Client: An arginine in a target loop meets two acidic side chains of my 64-residue minibinder. The target is 3-oxoacyl-[acyl-carrier protein] reductase from Gracilibacillus boraciitolerans.

Target: MTHRTLITGASGDIGKEIAMQFANQGHLLVLHYHHNRSAIDEIISKVPKEQILDIIQADLSVKEGLDQFLKLLPRQLDHFIFTSGFTYFGLFQDMTDQQMDNMLHLHLKAPPWKIVQHLIPDMLHQRIGKIVMITSIWG

Starting binder: GKPEEYRNDDNEPIKMMIEEEDGEYLLIYRLNGNIFIEILDSKKEVKEELKELGITDFDYSKLN

This is the structural model for those sequences.
Amino acid sequence: MTHRTLITGASGDIGKEIAMQFANQGHLLVLHYHHNRSAIDEIISKVPKEQILDIIQADLSVKEGLDQFLKLLPRQLDHFIFTSGFTYFGLFQDMTDQQMDNMLHLHLKAPPWKIVQHLIPDMLHQRIGKIVMITSIWG
Amino acid sequence: GKPEEYRNDDNEPIKMMIEEEDGEYLLIYRLNGNIFIEILDSKKEVKEELKELGITDFDYSKLN
Repeated sequence: MTHRTLITGASGDIGKEIAMQFANQGHLLVLHYHHNRSAIDEIISKVPKEQILDIIQADLSVKEGLDQFLKLLPRQLDHFIFTSGFTYFGLFQDMTDQQMDNMLHLHLKAPPWKIVQHLIPDMLHQRIGKIVMITSIWG
Repeated sequence: GKPEEYRNDDNEPIKMMIEEEDGEYLLIYRLNGNIFIEILDSKKEVKEELKELGITDFDYSKLN
């Protein structure tokens, strides 16, 4: 099974390392970045072209950017790695039991959860999916 | 379901919950500040994933 993997913040140190690890495992990649295209170009130079499904530039902190990003996403993604450093400060580290439950019932509106909500239907239909929200900037 | 805390082989806390519907399992857990969500296709896959996480005291009678 060839996995289809979205990495947000792929131009950051953590995102770049994750992209290389998944590429080495044979994953097909969708690479998102906001600012640093040269870091994306570095990843592309080291990964077979046929493993790069798409490269999407977007500002996920604004509604227009998030909406456009979601429209551009390929279908049937089965892995999603969110790397954000400080973008959603406190969101993941202090999550309460109620917030964990609310995540599944579409009550959370911050952009990483909007992306999860967009991806989950395909993952449930495929009966496979893995999502990682990384809050650490340590790379 | 209700999140519960477990300890892995390194004595690190894992806050975890599992939801089941129609033989499909949604595993949600927090480990070292990161959040993981996994869709698993069977009780066997749940057992394999919890073993990989180092969780040995999960009550599998809670799963259908």

Consultant: That arginine is R127. Beside it, the binder's fourth strand pairs with the target backbone at G129, I131 and M133. All structures and outcomes here are computed, not measured.

Client: Binder I39, on that strand, touches target M123, L124 and R127 through G129. What does I39L do?

Consultant: It is predicted to bind far more weakly, with no reliable placement on the target. Leucine is equally large and hydrophobic, so its different branching probably matters.

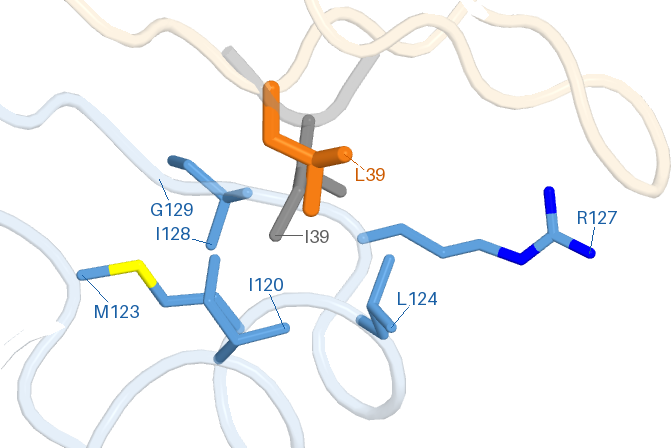
I39L near target M123, L124 and R127, with the old side chain gray, the new orange and target residues blue. These views use one predicted model apiece and draw its polar contacts as dashes; the text counts only contacts that most of the models share.

Client: What about E24W, F36I and D41W? Binder E24 and D41 form salt bridges with R127, while F36 touches target V132.

Consultant: Expected affinity drops sharply, and the pose is uncertain. Trading both salt bridges for bulky rings may be costly, though F36I could contribute.

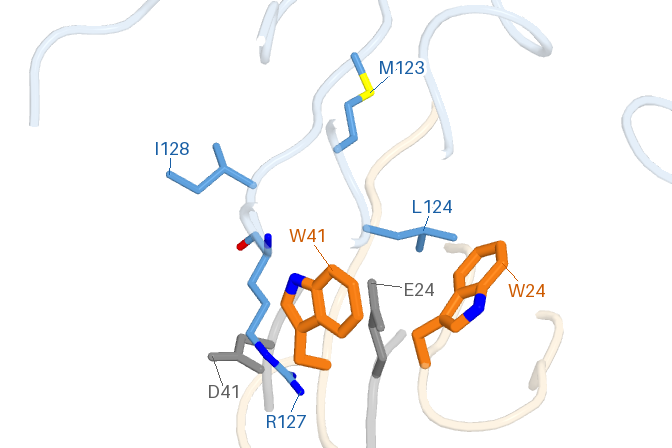
D41W and E24W around target L124 and R127.

Client: And P3G, F36L and I37F? Binder P3 lies against target D97 and M100, F36 against V132, and I37 against I131.

Consultant: This design is much less likely to bind, by the model. Without a dependable structure, I cannot separate a loosened loop from disturbed strand packing.

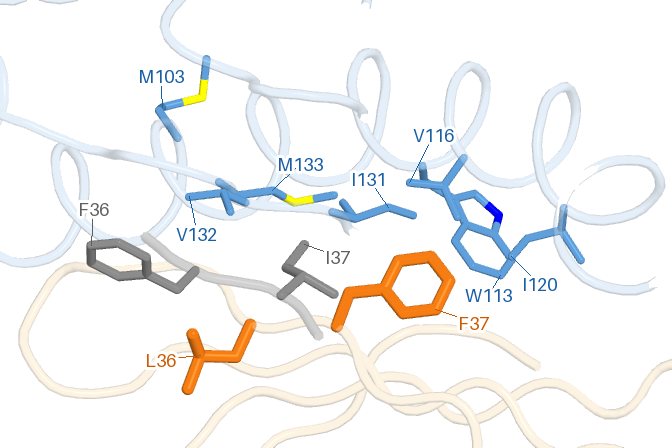
I37F and F36L beside target I131, V132 and M133.

Client: Next are M17F, N34T and I37Q. Binder M17 touches target M100, N34 hydrogen-bonds to the T135 backbone, and I37 pairs with I131.

Consultant: Together they are predicted to be very damaging, leaving no credible complex. Polar glutamine may suit I131 poorly, but its effect is not isolated.

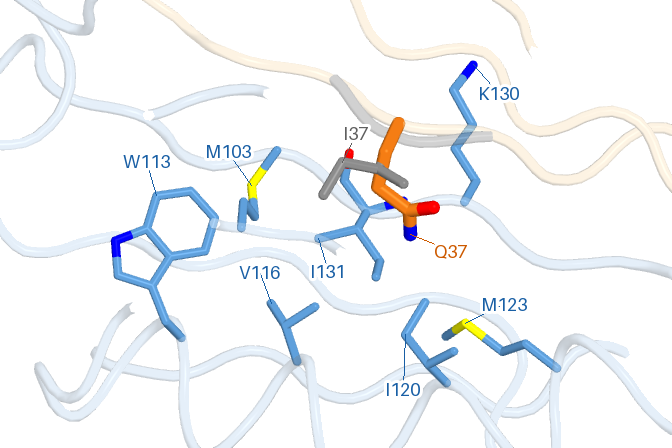
I37Q laid onto the earlier pose, near target M103, W113 and I131.

Client: Binder L26, on the third strand, rests on target L104. How does L26A fare?

Consultant: It is expected to reduce affinity greatly. No convincing pose emerges, perhaps because alanine is too short to cover that hydrophobic surface.

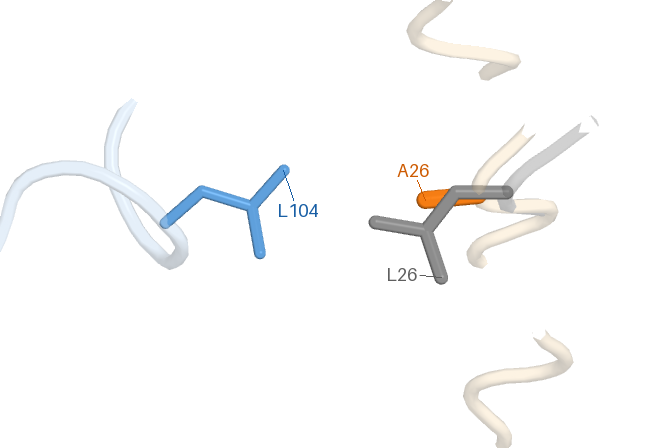
L26A opposite target L104.

Client: What of N34Q, I35L and F36A? Binder N34 meets target T135, I35 meets F92 and M133, and F36 meets V132.

Consultant: Predicted binding is far weaker, with the arrangement unresolved. Changing three consecutive residues may upset the pairing strand.

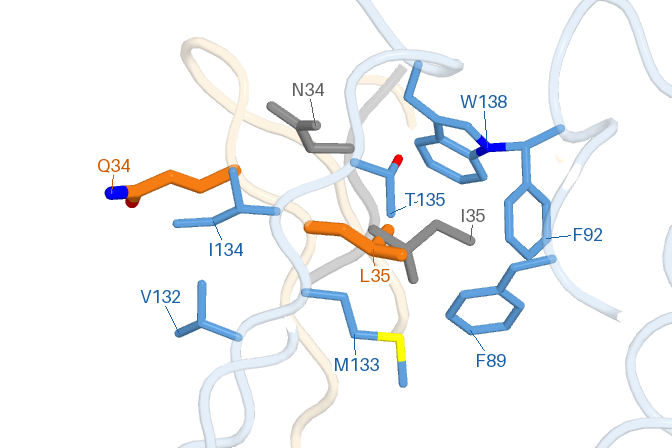
I35L and N34Q near target F92, M133 and T135.

Client: And I35Q with I39W? These binder isoleucines pair with target M133 and G129, amid hydrophobic neighbours.

Consultant: The model makes binding much less likely and offers no trustworthy pose. Polarity at one position or bulk at the other could be responsible.

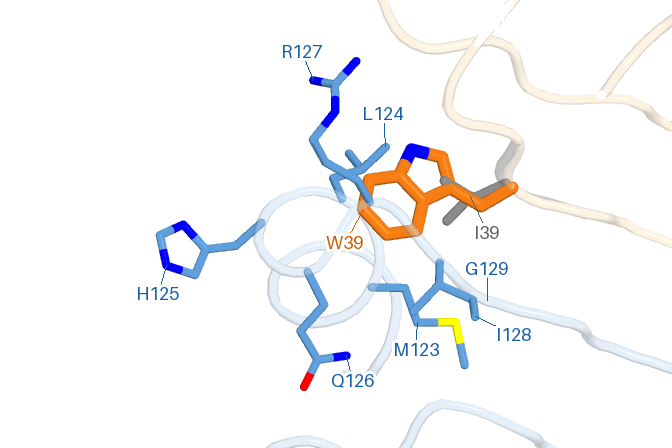
I39W laid onto the earlier pose, beside target M123, L124 and R127.

Client: Binder E38 leans on target K130. What happens with E38D?

Consultant: It is predicted to be tolerated, with little change. Aspartate forms a salt bridge with K130 to no evident benefit, so the starting sequence remains the best design so far.

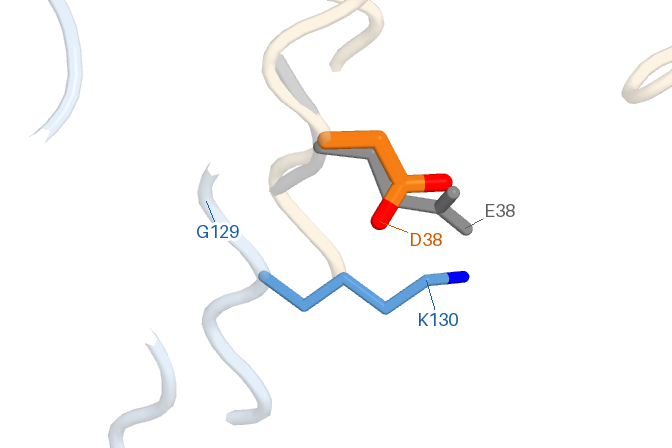
E38D beside target G129 and K130.

Client: How about G1D? The binder's first residue only grazes target D101.

Consultant: It is predicted to bind more tightly and is carried forward. Aspartate also scarcely reaches D101, while binder I35 gains contact with target M95. The local contacts do not explain the improvement.

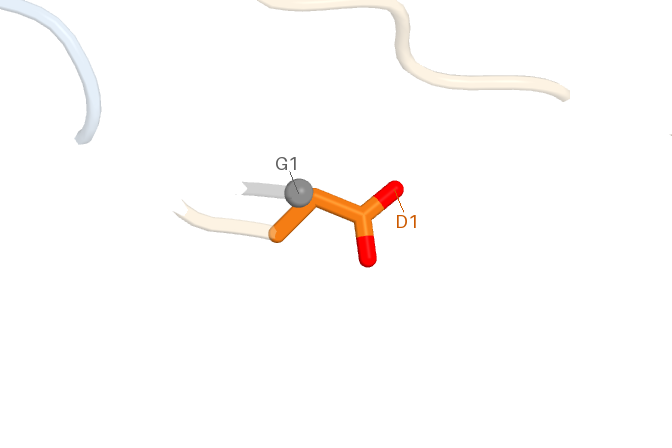
G1D, with no target residue close enough to draw.

Client: In this design binder L26 sits against target L124. What does L26K do?

Consultant: It is expected to reduce affinity. Lysine touches target L104 instead, and binder I39 loses target M123. Taken with L26A, this suggests the position needs a sizeable nonpolar side chain.

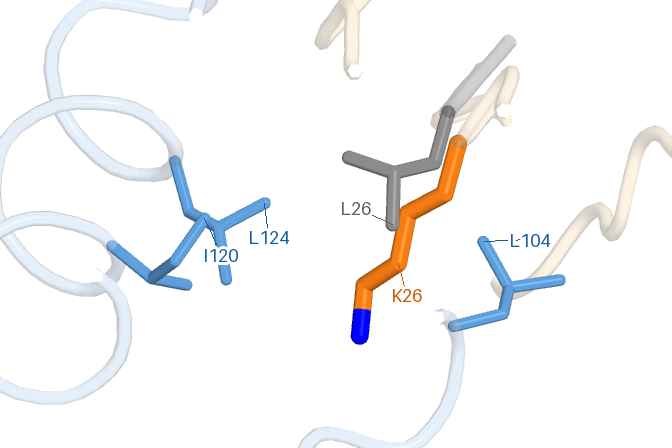
L26K among target L104, I120 and L124.

Client: And D1Q, M17I and L26H? Binder D1 brushes target D101, M17 touches M100 and D101, and L26 touches L124.

Consultant: The combination is predicted to be severely damaging, and no firm pose results. Histidine may repeat the polarity problem at 26, although the other replacements could share the blame.

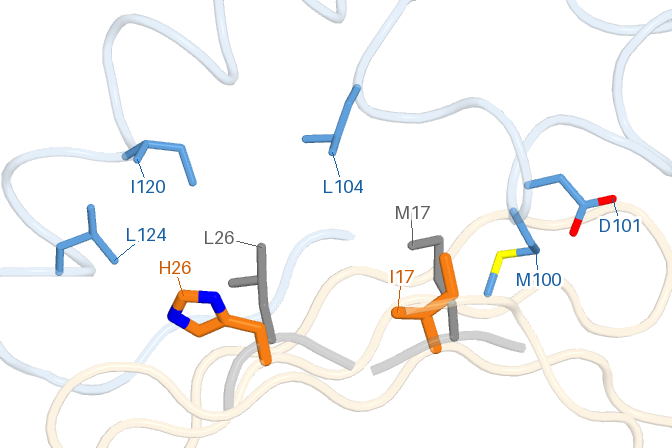
M17I and L26H near target M100, D101 and L124.

Client: What about I35L alone? Binder I35 now nestles among target F92, M95, M103, W113 and M133.

Consultant: It is predicted to bind more weakly. Leucine keeps the backbone pairing and those contacts except F92, while binder R30 gains target M100. Its shape presumably fits this pocket less well.

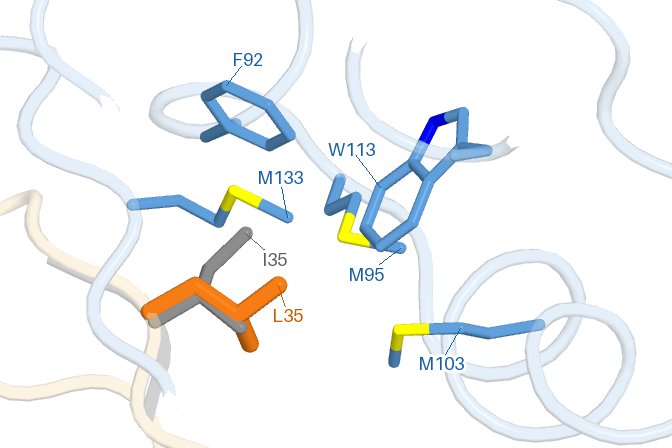
I35L among target F92, M95, M103, W113 and M133.

Client: Suppose I35F goes into that pocket, alongside P3V and E24M. Binder P3 touches target D97 and M100; E24 touches L124 and salt-bridges R127.

Consultant: This is expected to enhance affinity, and all three replacements are kept. Binder V3 adds packing and a backbone hydrogen bond to target D101. M24 retains L124 and R127 without the salt bridge. F35 reaches target M100 but loses F92, so that loss alone hardly explains I35L.

Elsewhere, binder E19 no longer crowds the like-charged D101, and D22 replaces G23 in hydrogen-bonding to R127. Fuller hydrophobic packing may help, but no single replacement can be credited.

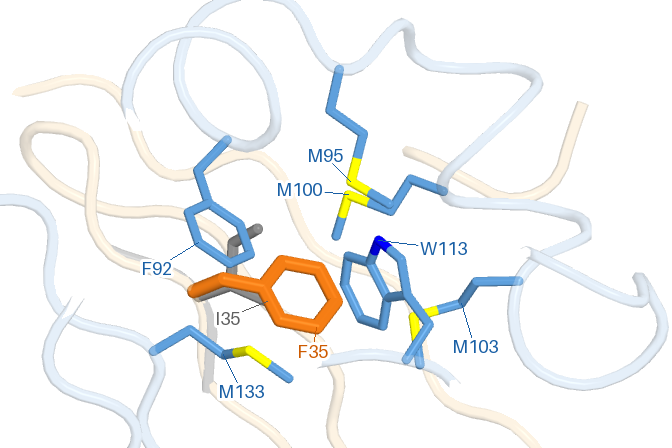
I35F with target F92, M95, M100, M103, W113 and M133.

Client: Binder D1 still hardly meets target D101. What about D1Y?

Consultant: Binding becomes less likely, by the model. Tyrosine has equally little contact; binder M17 loses target M100, and I28 gains M103. Why aspartate is preferred remains unclear.

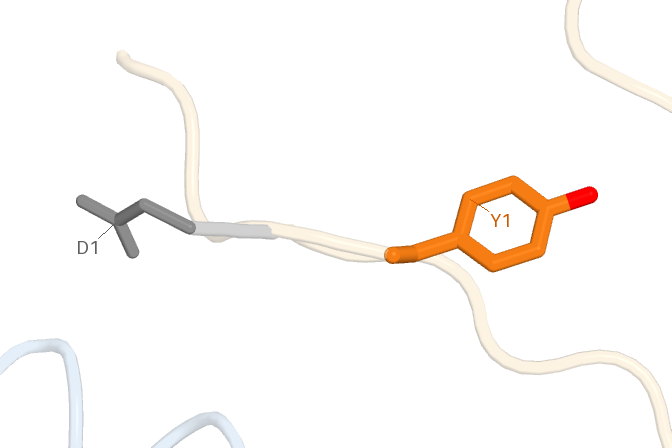
D1Y, with the old binder laid onto the new pose and no target residue near enough to draw.

Client: And I39V, where the binder's isoleucine reaches target M123, L124 and the R127 loop?

Consultant: Predicted affinity is about the same, so I39 stays. Valine loses M123 but keeps the rest, and binder D22 loses its bond to R127. Unlike leucine, valine shares isoleucine's branching next to the backbone, which may support the strand.

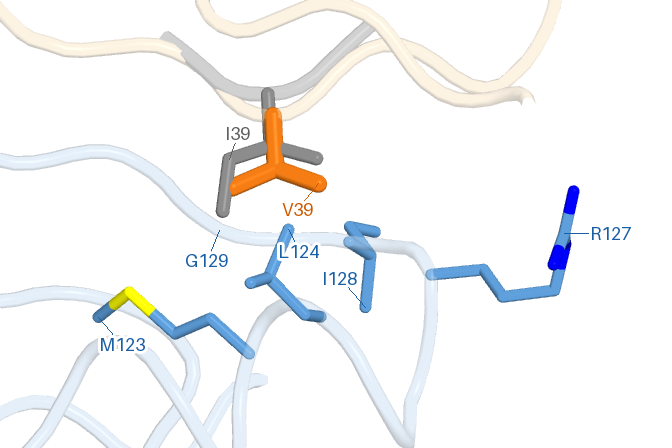
I39V beside target M123, L124 and R127.

Client: What of D41N with K51D? Binder D41, in a loop, salt-bridges target R127; K51, in the helix, has no lasting target contact.

Consultant: The pair is predicted to be advantageous and is kept. N41 hydrogen-bonds to both the backbone and side chain of R127, while D51 makes no steady contact. Those bonds plausibly help, though an indirect effect of K51D is possible.

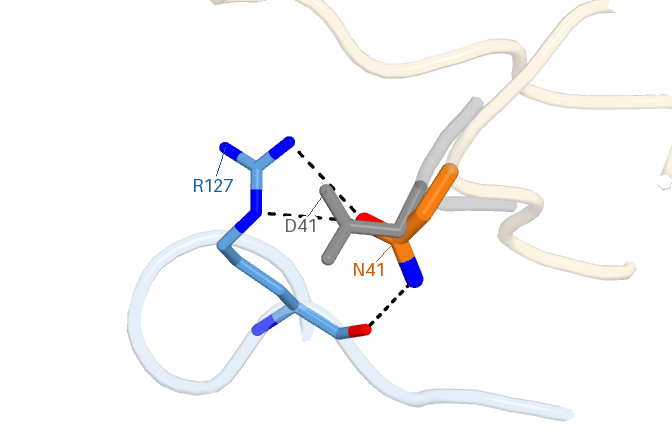
D41N beside target R127.

Client: Which design is best overall?

Consultant: The one carrying G1D, P3V, E24M, I35F, D41N and K51D. It is predicted to bind far more tightly than the start, with a confidently modelled interface in which binder F35 also touches target F92.

Final binder: DKVEEYRNDDNEPIKMMIEEEDGMYLLIYRLNGNFFIEILNSKKEVKEELDELGITDFDYSKLN

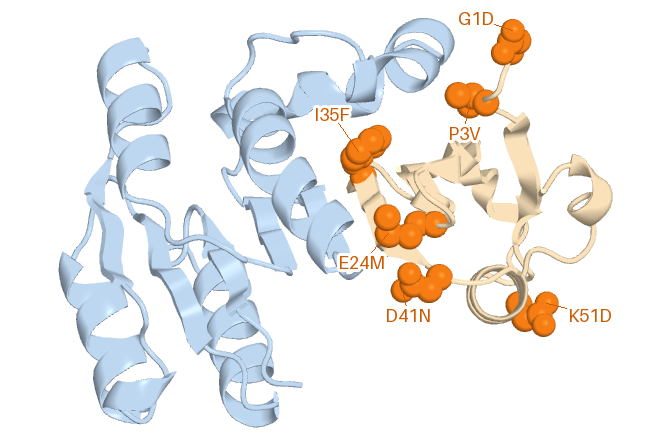
The final complex, with the target pale blue, the binder pale orange and side chains changed from the start as orange spheres.

Client: So what does this target want from a binder?

Consultant: The predictions favor a strand whose positions 35, 37 and 39 pair with target M133, I131 and G129 and carry hydrophobic side chains: phenylalanine or isoleucine at 35, isoleucine at 37, and isoleucine or valine at 39. They also favor leucine at 26 and, for unclear reasons, aspartate at 1. Binder V3 near target D101, and M24 and N41 around R127, have support only in combinations.

They argue against leucine at 35 or 39, and against shrinking or charging position 26. Salt bridges to R127 appear dispensable when packing and hydrogen bonds take their place.